Researcher: The target is TsaE from Anaerolineae, a protein involved in making the tRNA modification threonylcarbamoyladenosine. The site is an exposed strand edge and the helices beside it.

Target sequence: MAPILGPRALDIISHSVDQTRRLGARLGRLLISGDVICLEGELGTGKTCLAQGIGRGLGIGEPIISPTFTLIREYKTPQGRPPFYHIDFFRLEDAEEALALGLEEYFYGDGVCVIEWAEKMKAVLPPERLWITLRHLDETKRGLLMEATGQRYEELLREFRRVAFGV

Starting binder, a 65-residue minibinder: MIEKLKKLAEKYDGFEVFQADKSIAAVRVTSKNKKLIDALAKGYYYFDDEKSADEFVEEMEEILQ

The predicted pose of the binder on its target:
């Protein structure tokens, strides 16, 4: 059994959907232009809930709806905050479709990307990103394993750990 | 909330409490107690409300008694 594994990983237990959303909001407040957040987990583990929280943390007031059918949904954010790009790979079939949708322009662009079902097509993702794996623990509790790849994301995870956990 | 978590950690070995601010805490379970190991996930249990802290403490008391 492996607890938190140093500066590149943080393993969190959320007690409820509302708490998962609030954790997302705390993370969202720390995000900057160009950040890419990848979400992995089975149906019902709270990927969309976490994405909604992140959007709230970026200052989005409108409903945040999973873009499972449209693949990409764009949200405007308050002045001084990066735009939010909510992306869902569930229906993504291959790299040619990803290219045709212009996904790299989102990943390397001016906003924050939150990508649900990111594990479906790792090859199209930036190599540096924050990866969050959600797992079911019981009816209300979820595990969130956060793993940083790249110096920006190690810094992000360090700051998140400090403001959310005091460690 | 935080006082209940700290009291739990004073009463039983294997709980380490962290406080980010007055309303946010985390607990790391470091216990070697087999009942806890079998019942609990590893990681930082996150607390930002009274209900989750109350339920956690009640659950731990139930396991450890």
């Amino acid at each position: 059994m492996a607890p938190i594994l140093g500066p590149r990983a943080l393993d969190i237990i959320s007690h409820s959907v509302d708490q998962t959303r609030r954790l997302g909001a705390r993370l969202g407040r720390l995000l900057i232009s160009g950040d890419v957040i990848c979400l992995e987990g089975e149906l019902g583990t709270g990927k969309t809930c976490l994405a909604q929280g992140i959007g709230r943390g970026l200052g989005i007031g409108e409903p945040i709806i999973s873009p499972t059918f449209t693949l990409i949904r764009e949200y405007k954010t308050p002045q001084g905050r990066p735009p939010f790009y909510h992306i869902d790979f569930f229906r993504l079939e291959d790299a040619e479709e990803a290219l045709a949708l212009g996904l790299e322009e989102y990943f390397y662009g001016d906003g924050v990307c939150v990508i649900e079902w990111a594990e479906k097509m790792k090859a199209v993702l930036p190599p540096e990103r924050l990866w969050i794996t959600l797992r079911h623990l019981d009816e209300t509790k979820r595990g969130l394993l956060m793993e940083a790849t790249g110096q920006r994301y190690e810094e992000l995870l360090r700051e998140f750990r400090r403001v959310a956990f005091g460690v | 909330m935080i006082e209940k978590l700290k009291k739990l950690a004073e009463k039983y070995d294997g709980f380490e409490v962290f406080q980010a601010d007055k309303s946010i805490a985390a607990v790391r379970v470091t216990s070697k107690n087999k009942k806890l190991i079998d019942a609990l996930a590893k990681g930082y249990y996150y607390f930002d409300d009274e209900k989750s802290a109350d339920e956690f403490v009640e659950e731990m008391e139930e396991i450890l008694q």

How do they meet?

Modeller: Every structure and change in binding here is a prediction, not a measurement. The binder's third strand pairs with the target's backbone at Asp11 and Ile13. Nonpolar binder side chains gather around target Phe165, while acidic ones meet target Arg22 and Lys141.

Researcher: How does the candidate F18W+Y44W+D48A fare? Binder Phe18 touches target Val167, Tyr44 lies against target Ile4 and Phe165, and Asp48 bonds to target Gln19 and Arg22.

Modeller: It ranks far lower, with no reliable pose. The tryptophans may be too bulky, and alanine cannot form a salt bridge, but these effects can't be separated.

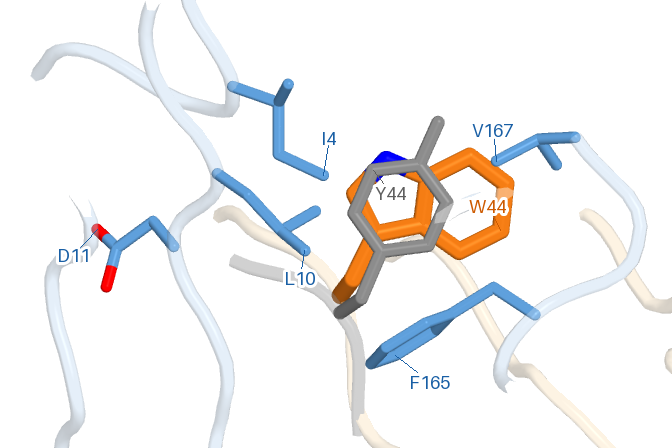
Y44W overlaid on the earlier pose near target Ile4 and Phe165, with the old side chain gray, the new one orange and target residues blue. Dashes in these pictures mark polar contacts in a single prediction; the description keeps to bonds found in a majority of the models.

Researcher: What about F18Y+Q19V+Y44L? Besides those same aromatics, it changes binder Gln19, which grazes target Phe165 and Gly166.

Modeller: It is predicted to bind more tightly and becomes the parent sequence. Tyr18 and Val19 touch what their predecessors did. Leu44 keeps the strand pairing and target Phe165 but loses Ile4. Valine favors strands, which may help, though no substitution can be credited alone.

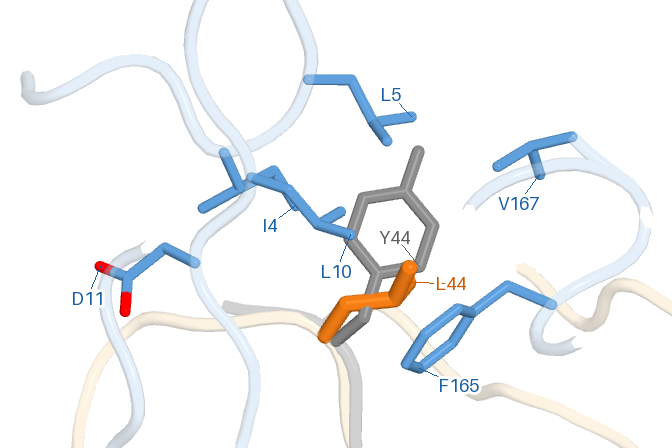
Y44L near target Ile4, Asp11 and Phe165.

Researcher: And I24V+A41N+K42I? Binder Ile24 rests on target Arg26, Ala41 on target Leu137, and Lys42's backbone hydrogen-bonds to target Arg135.

Modeller: It ranks about level, so the parent sequence stays. Val24 and Asn41 keep their partners. The Arg135 bond goes, as does binder Leu44's bond to target Asp11, but new packing on target Ile12 and Lys141 may compensate.

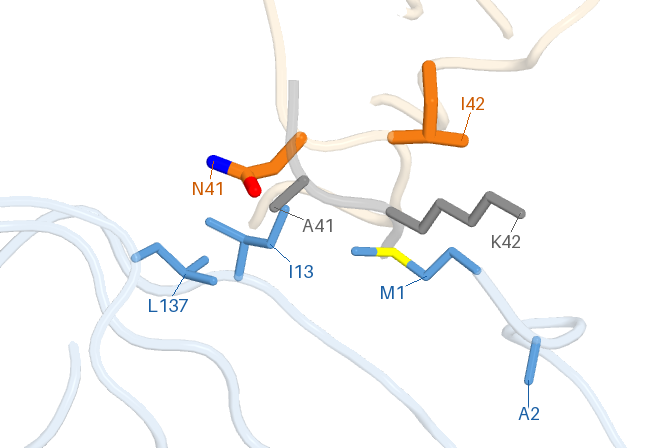
K42I and A41N near target Ile13 and Leu137.

Researcher: Take I24W+F47E+F56D. Binder Ile24 meets target Arg26, while Phe47 leans on target His15 and Phe56 brushes it.

Modeller: This comes out far behind in the prediction, without a trustworthy pose. Replacing phenylalanines with acids could strip away packing, including within the binder, and tryptophan may crowd Arg26.

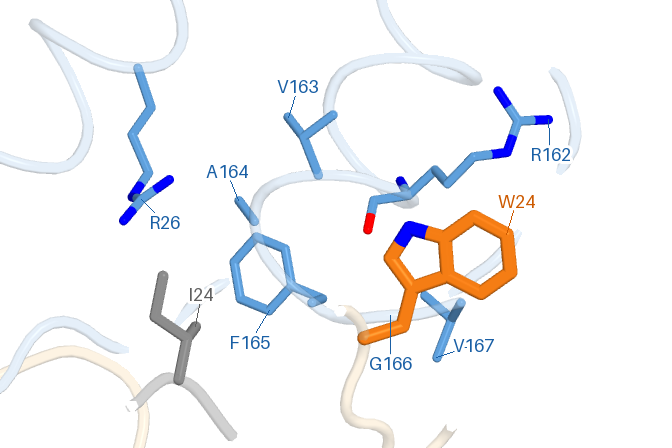
I24W overlaid on the earlier pose near target Arg26 and Phe165.

Researcher: How about L44I+Y45W? Binder Leu44 pairs with the target strand and touches Phe165, and Tyr45 covers target Ile13 and His15.

Modeller: It is predicted to diminish binding sharply, and placement becomes uncertain. Both changes conserve chemistry, so shape may be the trouble: isoleucine branches closer to the backbone, and tryptophan is wider.

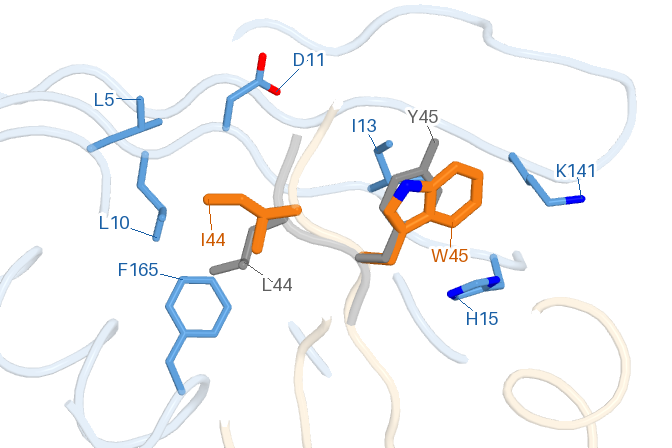
L44I and Y45W near target Ile13, His15 and Phe165.

Researcher: Consider A20E+R28Y+Y46F. Binder Ala20 touches target Phe165, and Arg28 skims target Ile4. Tyr46 packs among target Gln19, Leu23, Ala164 and Phe165 and hydrogen-bonds to Arg26.

Modeller: The candidate ranks much lower. Tyr28 gains packing on target Ile4, but Glu20 shifts to target Gly166, and Phe46 loses target Arg26 and Ala164. Binder Ser52 also loses its bond to target Gln19. The missing hydroxyl and a charge beside a nonpolar patch are both plausible causes.

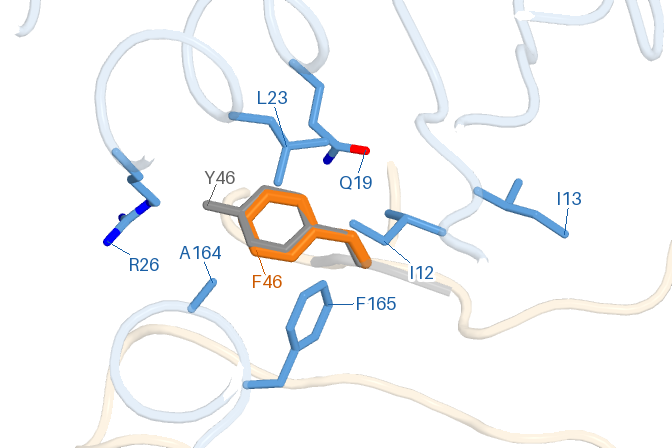
Y46F near target Gln19, Leu23, Arg26 and Phe165.

Researcher: What does K22P+S23D do? Neither binder loop residue has a steady target contact.

Modeller: It is computed to be favorable and is carried forward. The new residues make no steady contact either, and binder Tyr46 loses its touch on target Ala164, so contacts don't explain the gain. Proline and aspartate both suit turns and may steady this one.

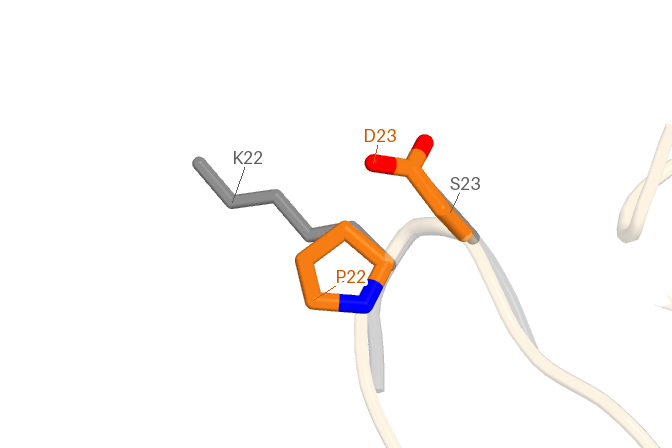
K22P and S23D, with no target residue close enough to draw.

Researcher: And A20M+L44F+F56H? Binder Ala20 touches target Ala164 and Phe165, Leu44 also meets Phe165, and Phe56 barely reaches target His15.

Modeller: It is predicted to bind far more weakly. Met20 adds target Gly166 and Phe44 adds target Leu5 and Leu10, yet binder Ile24 loses target Arg26 and Ser52 loses its bond to target Gln19. Extra bulk may shift the binder, so more contacts need not mean a better fit.

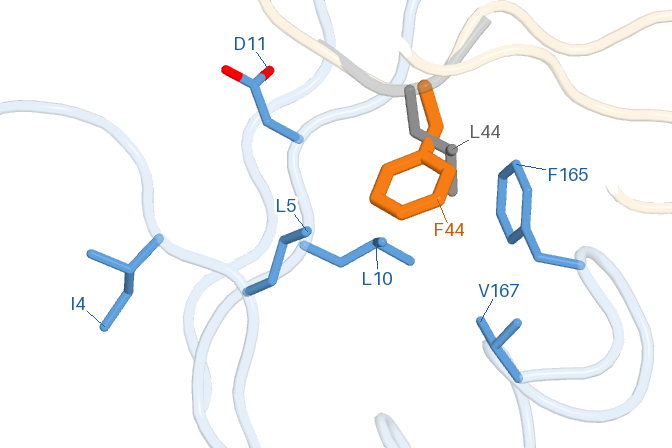
L44F near target Leu5, Leu10 and Phe165.

Researcher: What of D21S+V29I+L40A? None of these binder residues steadily touches the target.

Modeller: This one comes out ahead in the prediction and becomes the parent sequence. The replacements form no lasting target contacts, so any benefit presumably works through the binder's own fold.

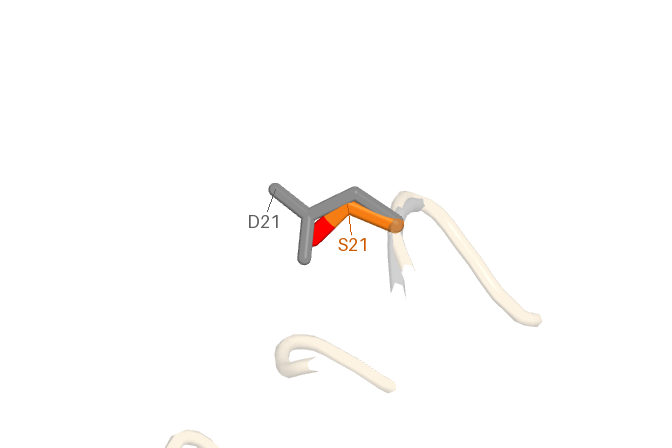
D21S, with no target residue close enough to draw.

Researcher: Then Y18V+G43H+D49A? Binder Tyr18 rests on target Val167, Gly43 skims target Ile4, Asp11 and Ile13, and Asp49 forms a salt bridge with target Arg22.

Modeller: It ranks far below the parent sequence, with no dependable pose. A ring and a charge are removed, and histidine may not fit where glycine leads into the pairing strand.

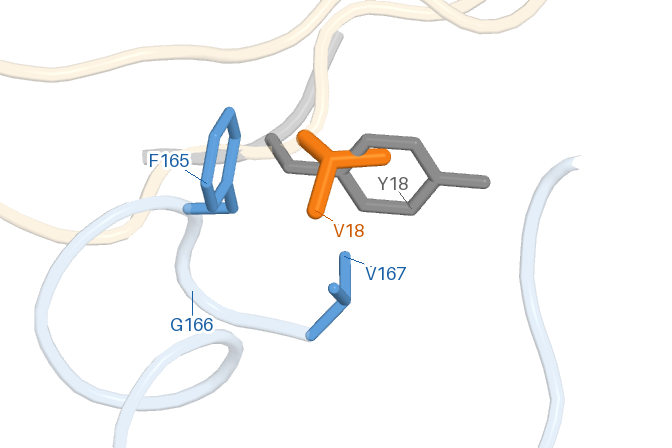
Y18V overlaid on the earlier pose near target Phe165 and Val167.

Researcher: How does Y45L+S52N+F56Q do? Binder Tyr45, Ser52 and, faintly, Phe56 all touch target His15. Tyr45 also meets target Ile13, and Ser52 hydrogen-bonds to target Gln19.

Modeller: It is computed to be strongly unfavorable, and the pose is unresolved. Reshaping so much of the surface around His15 may remove the support that this ring needs.

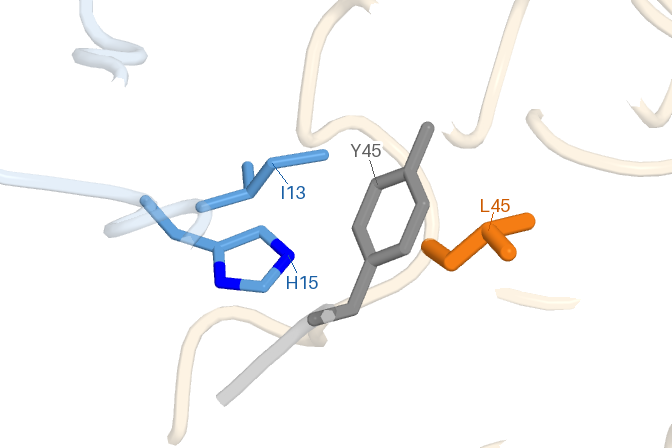
Y45L overlaid on the earlier pose near target Ile13 and His15.

Researcher: What about L44A+Y46L? Both binder residues pair with the target backbone and touch target Phe165, and Tyr46 bonds to target Arg26.

Modeller: The candidate ranks lower. Backbone pairing survives and Ala44 still touches Phe165, but Leu46 loses Phe165, Arg26 and its packing on target Gln19. Binder Asp48 and Ser52 lose their bonds to Gln19, and binder Glu59 its bridge to target Lys141. Smaller side chains seem to let the interface slip.

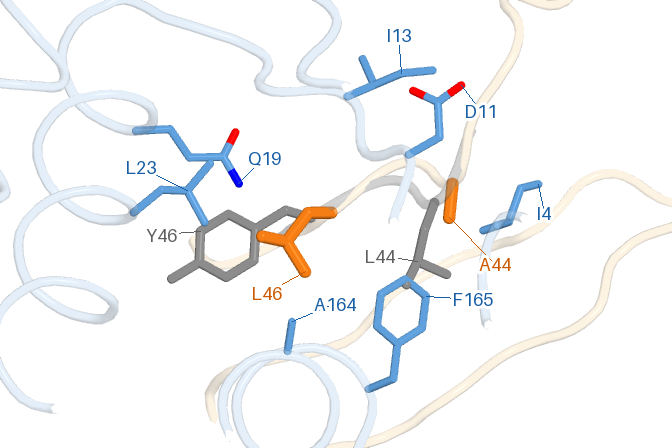
Y46L and L44A near target Ile13, Leu23 and Phe165.

Researcher: And R28M+D48F+D49Q? Binder Arg28 has no steady contact here. Asp48 and Asp49 both pair with target Arg22, and Asp48 also bonds to target Gln19.

Modeller: It falls far behind in the prediction, with no convincing placement. The likeliest reason is that the loop has lost the negative charge complementing Arg22.

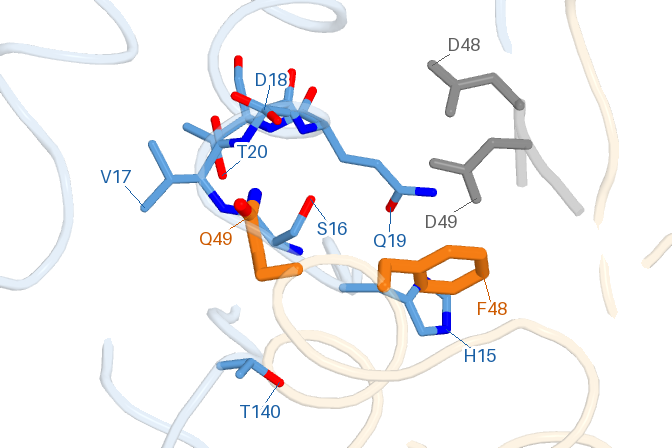
D48F and D49Q overlaid on the earlier pose near target His15, Asp18 and Gln19.

Researcher: Take Y18R+F47L+F56W. Binder Tyr18 touches target Val167, Phe47 lies on target His15, and Phe56 grazes it.

Modeller: It ranks much lower and docks differently. Arg18 meets target Leu101 and Glu105, while Leu47 and Trp56 settle on target Phe69. That probably reflects a spoiled fit at the original site rather than a useful alternative.

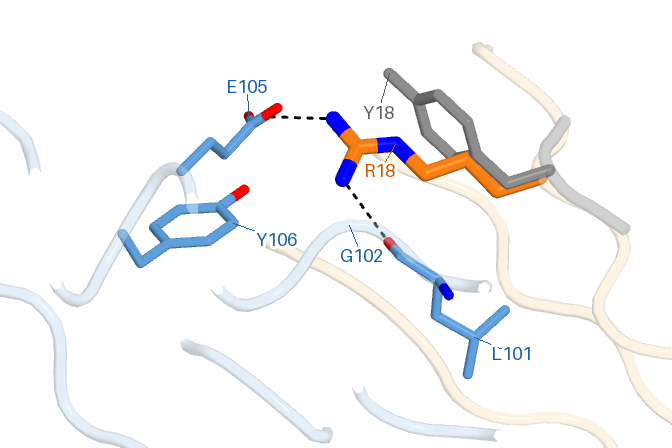
Y18R near target Leu101 and Glu105, with the old binder overlaid on the new pose.

Researcher: How about K42S+G43F+F56M? All three binder residues make glancing contacts: Lys42 and Gly43 around target Asp11 and Ile13, and Phe56 at target His15.

Modeller: This is predicted to diminish binding greatly, leaving no credible pose. As with the histidine candidate, a side chain at position 43 may obstruct a shape that glycine permits, though neither isolates it.

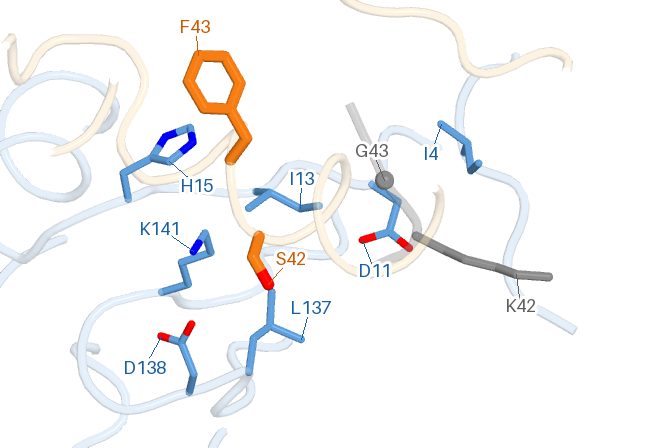
K42S and G43F overlaid on the earlier pose near target Asp11, Ile13 and Leu137.

Researcher: And Y18F+V19Q+A41S? Binder Tyr18 meets target Val167, Val19 brushes target Phe165 and Gly166, and Ala41 touches target Leu137.

Modeller: It is predicted to bind much more weakly. The restored Phe18 and Gln19 keep those contacts, and Ser41 moves to target Ile13, which hardly explains such a drop. Since a candidate with Asn41 holds level, the reversions are suspect, but they aren't isolated.

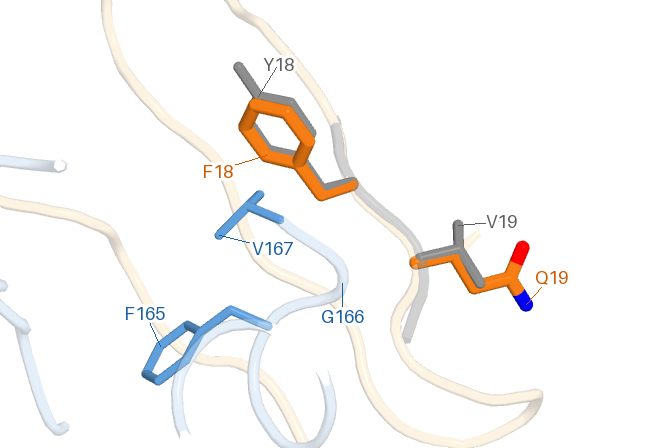
Y18F and V19Q near target Phe165, Gly166 and Val167.

Researcher: What happens with A41D+K42I+L44Y? Binder Ala41 touches target Leu137, Lys42 skims target Asp11, Ile13 and Arg135, and Leu44 meets target Phe165.

Modeller: It comes out behind in the prediction. Tyr44 adds target Leu5, while the other contacts change little. Ile42 also appears in the level candidate, so the charge beside Leu137 or the ring at 44 seems likelier to be responsible.

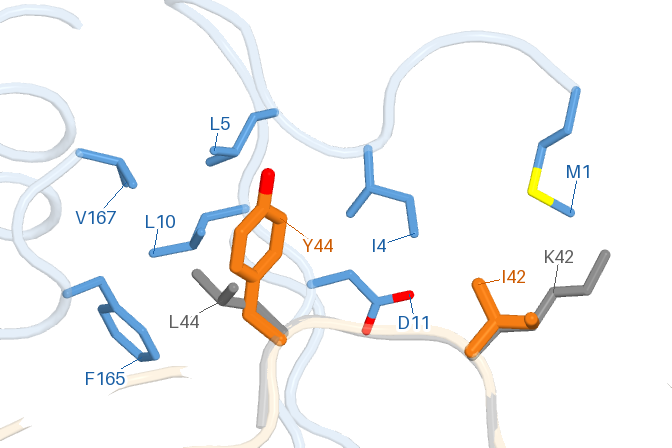
L44Y and K42I near target Ile4, Leu5 and Phe165.

Researcher: Consider A26E+Y46Q+D49S. Binder Ala26 and Tyr46 both touch target Phe165, Tyr46 also meets target Leu23 and Arg26, and Asp49 pairs with target Arg22.

Modeller: It is computed to be highly unfavorable, with no reliable pose. Polar groups probably suit this nonpolar patch poorly, and serine cannot replace the salt bridge.

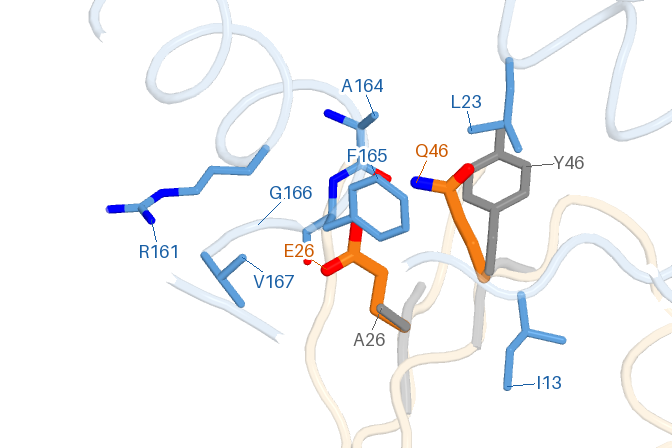
Y46Q and A26E overlaid on the earlier pose near target Leu23, Ala164 and Phe165.

Researcher: Which design is best overall?

Modeller: The one carrying F18Y+Q19V+D21S+K22P+S23D+V29I+L40A+Y44L. It ranks far higher than the start, with a confidently modelled interface.

Its sequence: MIEKLKKLAEKYDGFEVYVASPDIAAVRITSKNKKLIDAAAKGLYYFDDEKSADEFVEEMEEILQ

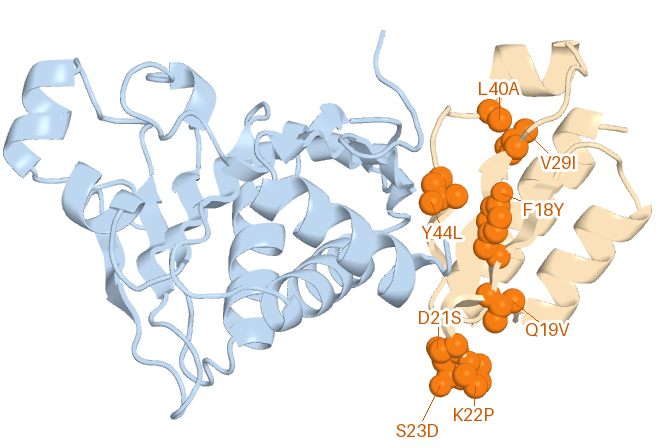
The whole final complex, with the target pale blue, the binder pale orange and side chains that differ from the start as orange spheres.

Researcher: What does this target want from a binder?

Modeller: The predictions favor a strand that pairs with target Asp11 and Ile13 through binder positions 44 and 46. Leucine at 44 meets target Phe165, and tyrosine at 46 supplies both a ring for the nonpolar patch and a hydroxyl for target Arg26. Small alanines at 20 and 26 complete that packing, flanked by binder Tyr18 on target Val167 and binder Ile24 on Arg26.

They also favor aromatics at 45 and 47 against target His15, serine at 52 for target Gln19, and acids at 48 and 49 for target Arg22, with binder Glu59 facing target Lys141. Changes outside the contact surface can help too, perhaps by steadying the fold.

The predictions argue against bulk or charge around Phe165, removing the loop's acids, and replacing binder Gly43 or Phe56. Because substitutions come in groups, each preference for a single position remains an inference.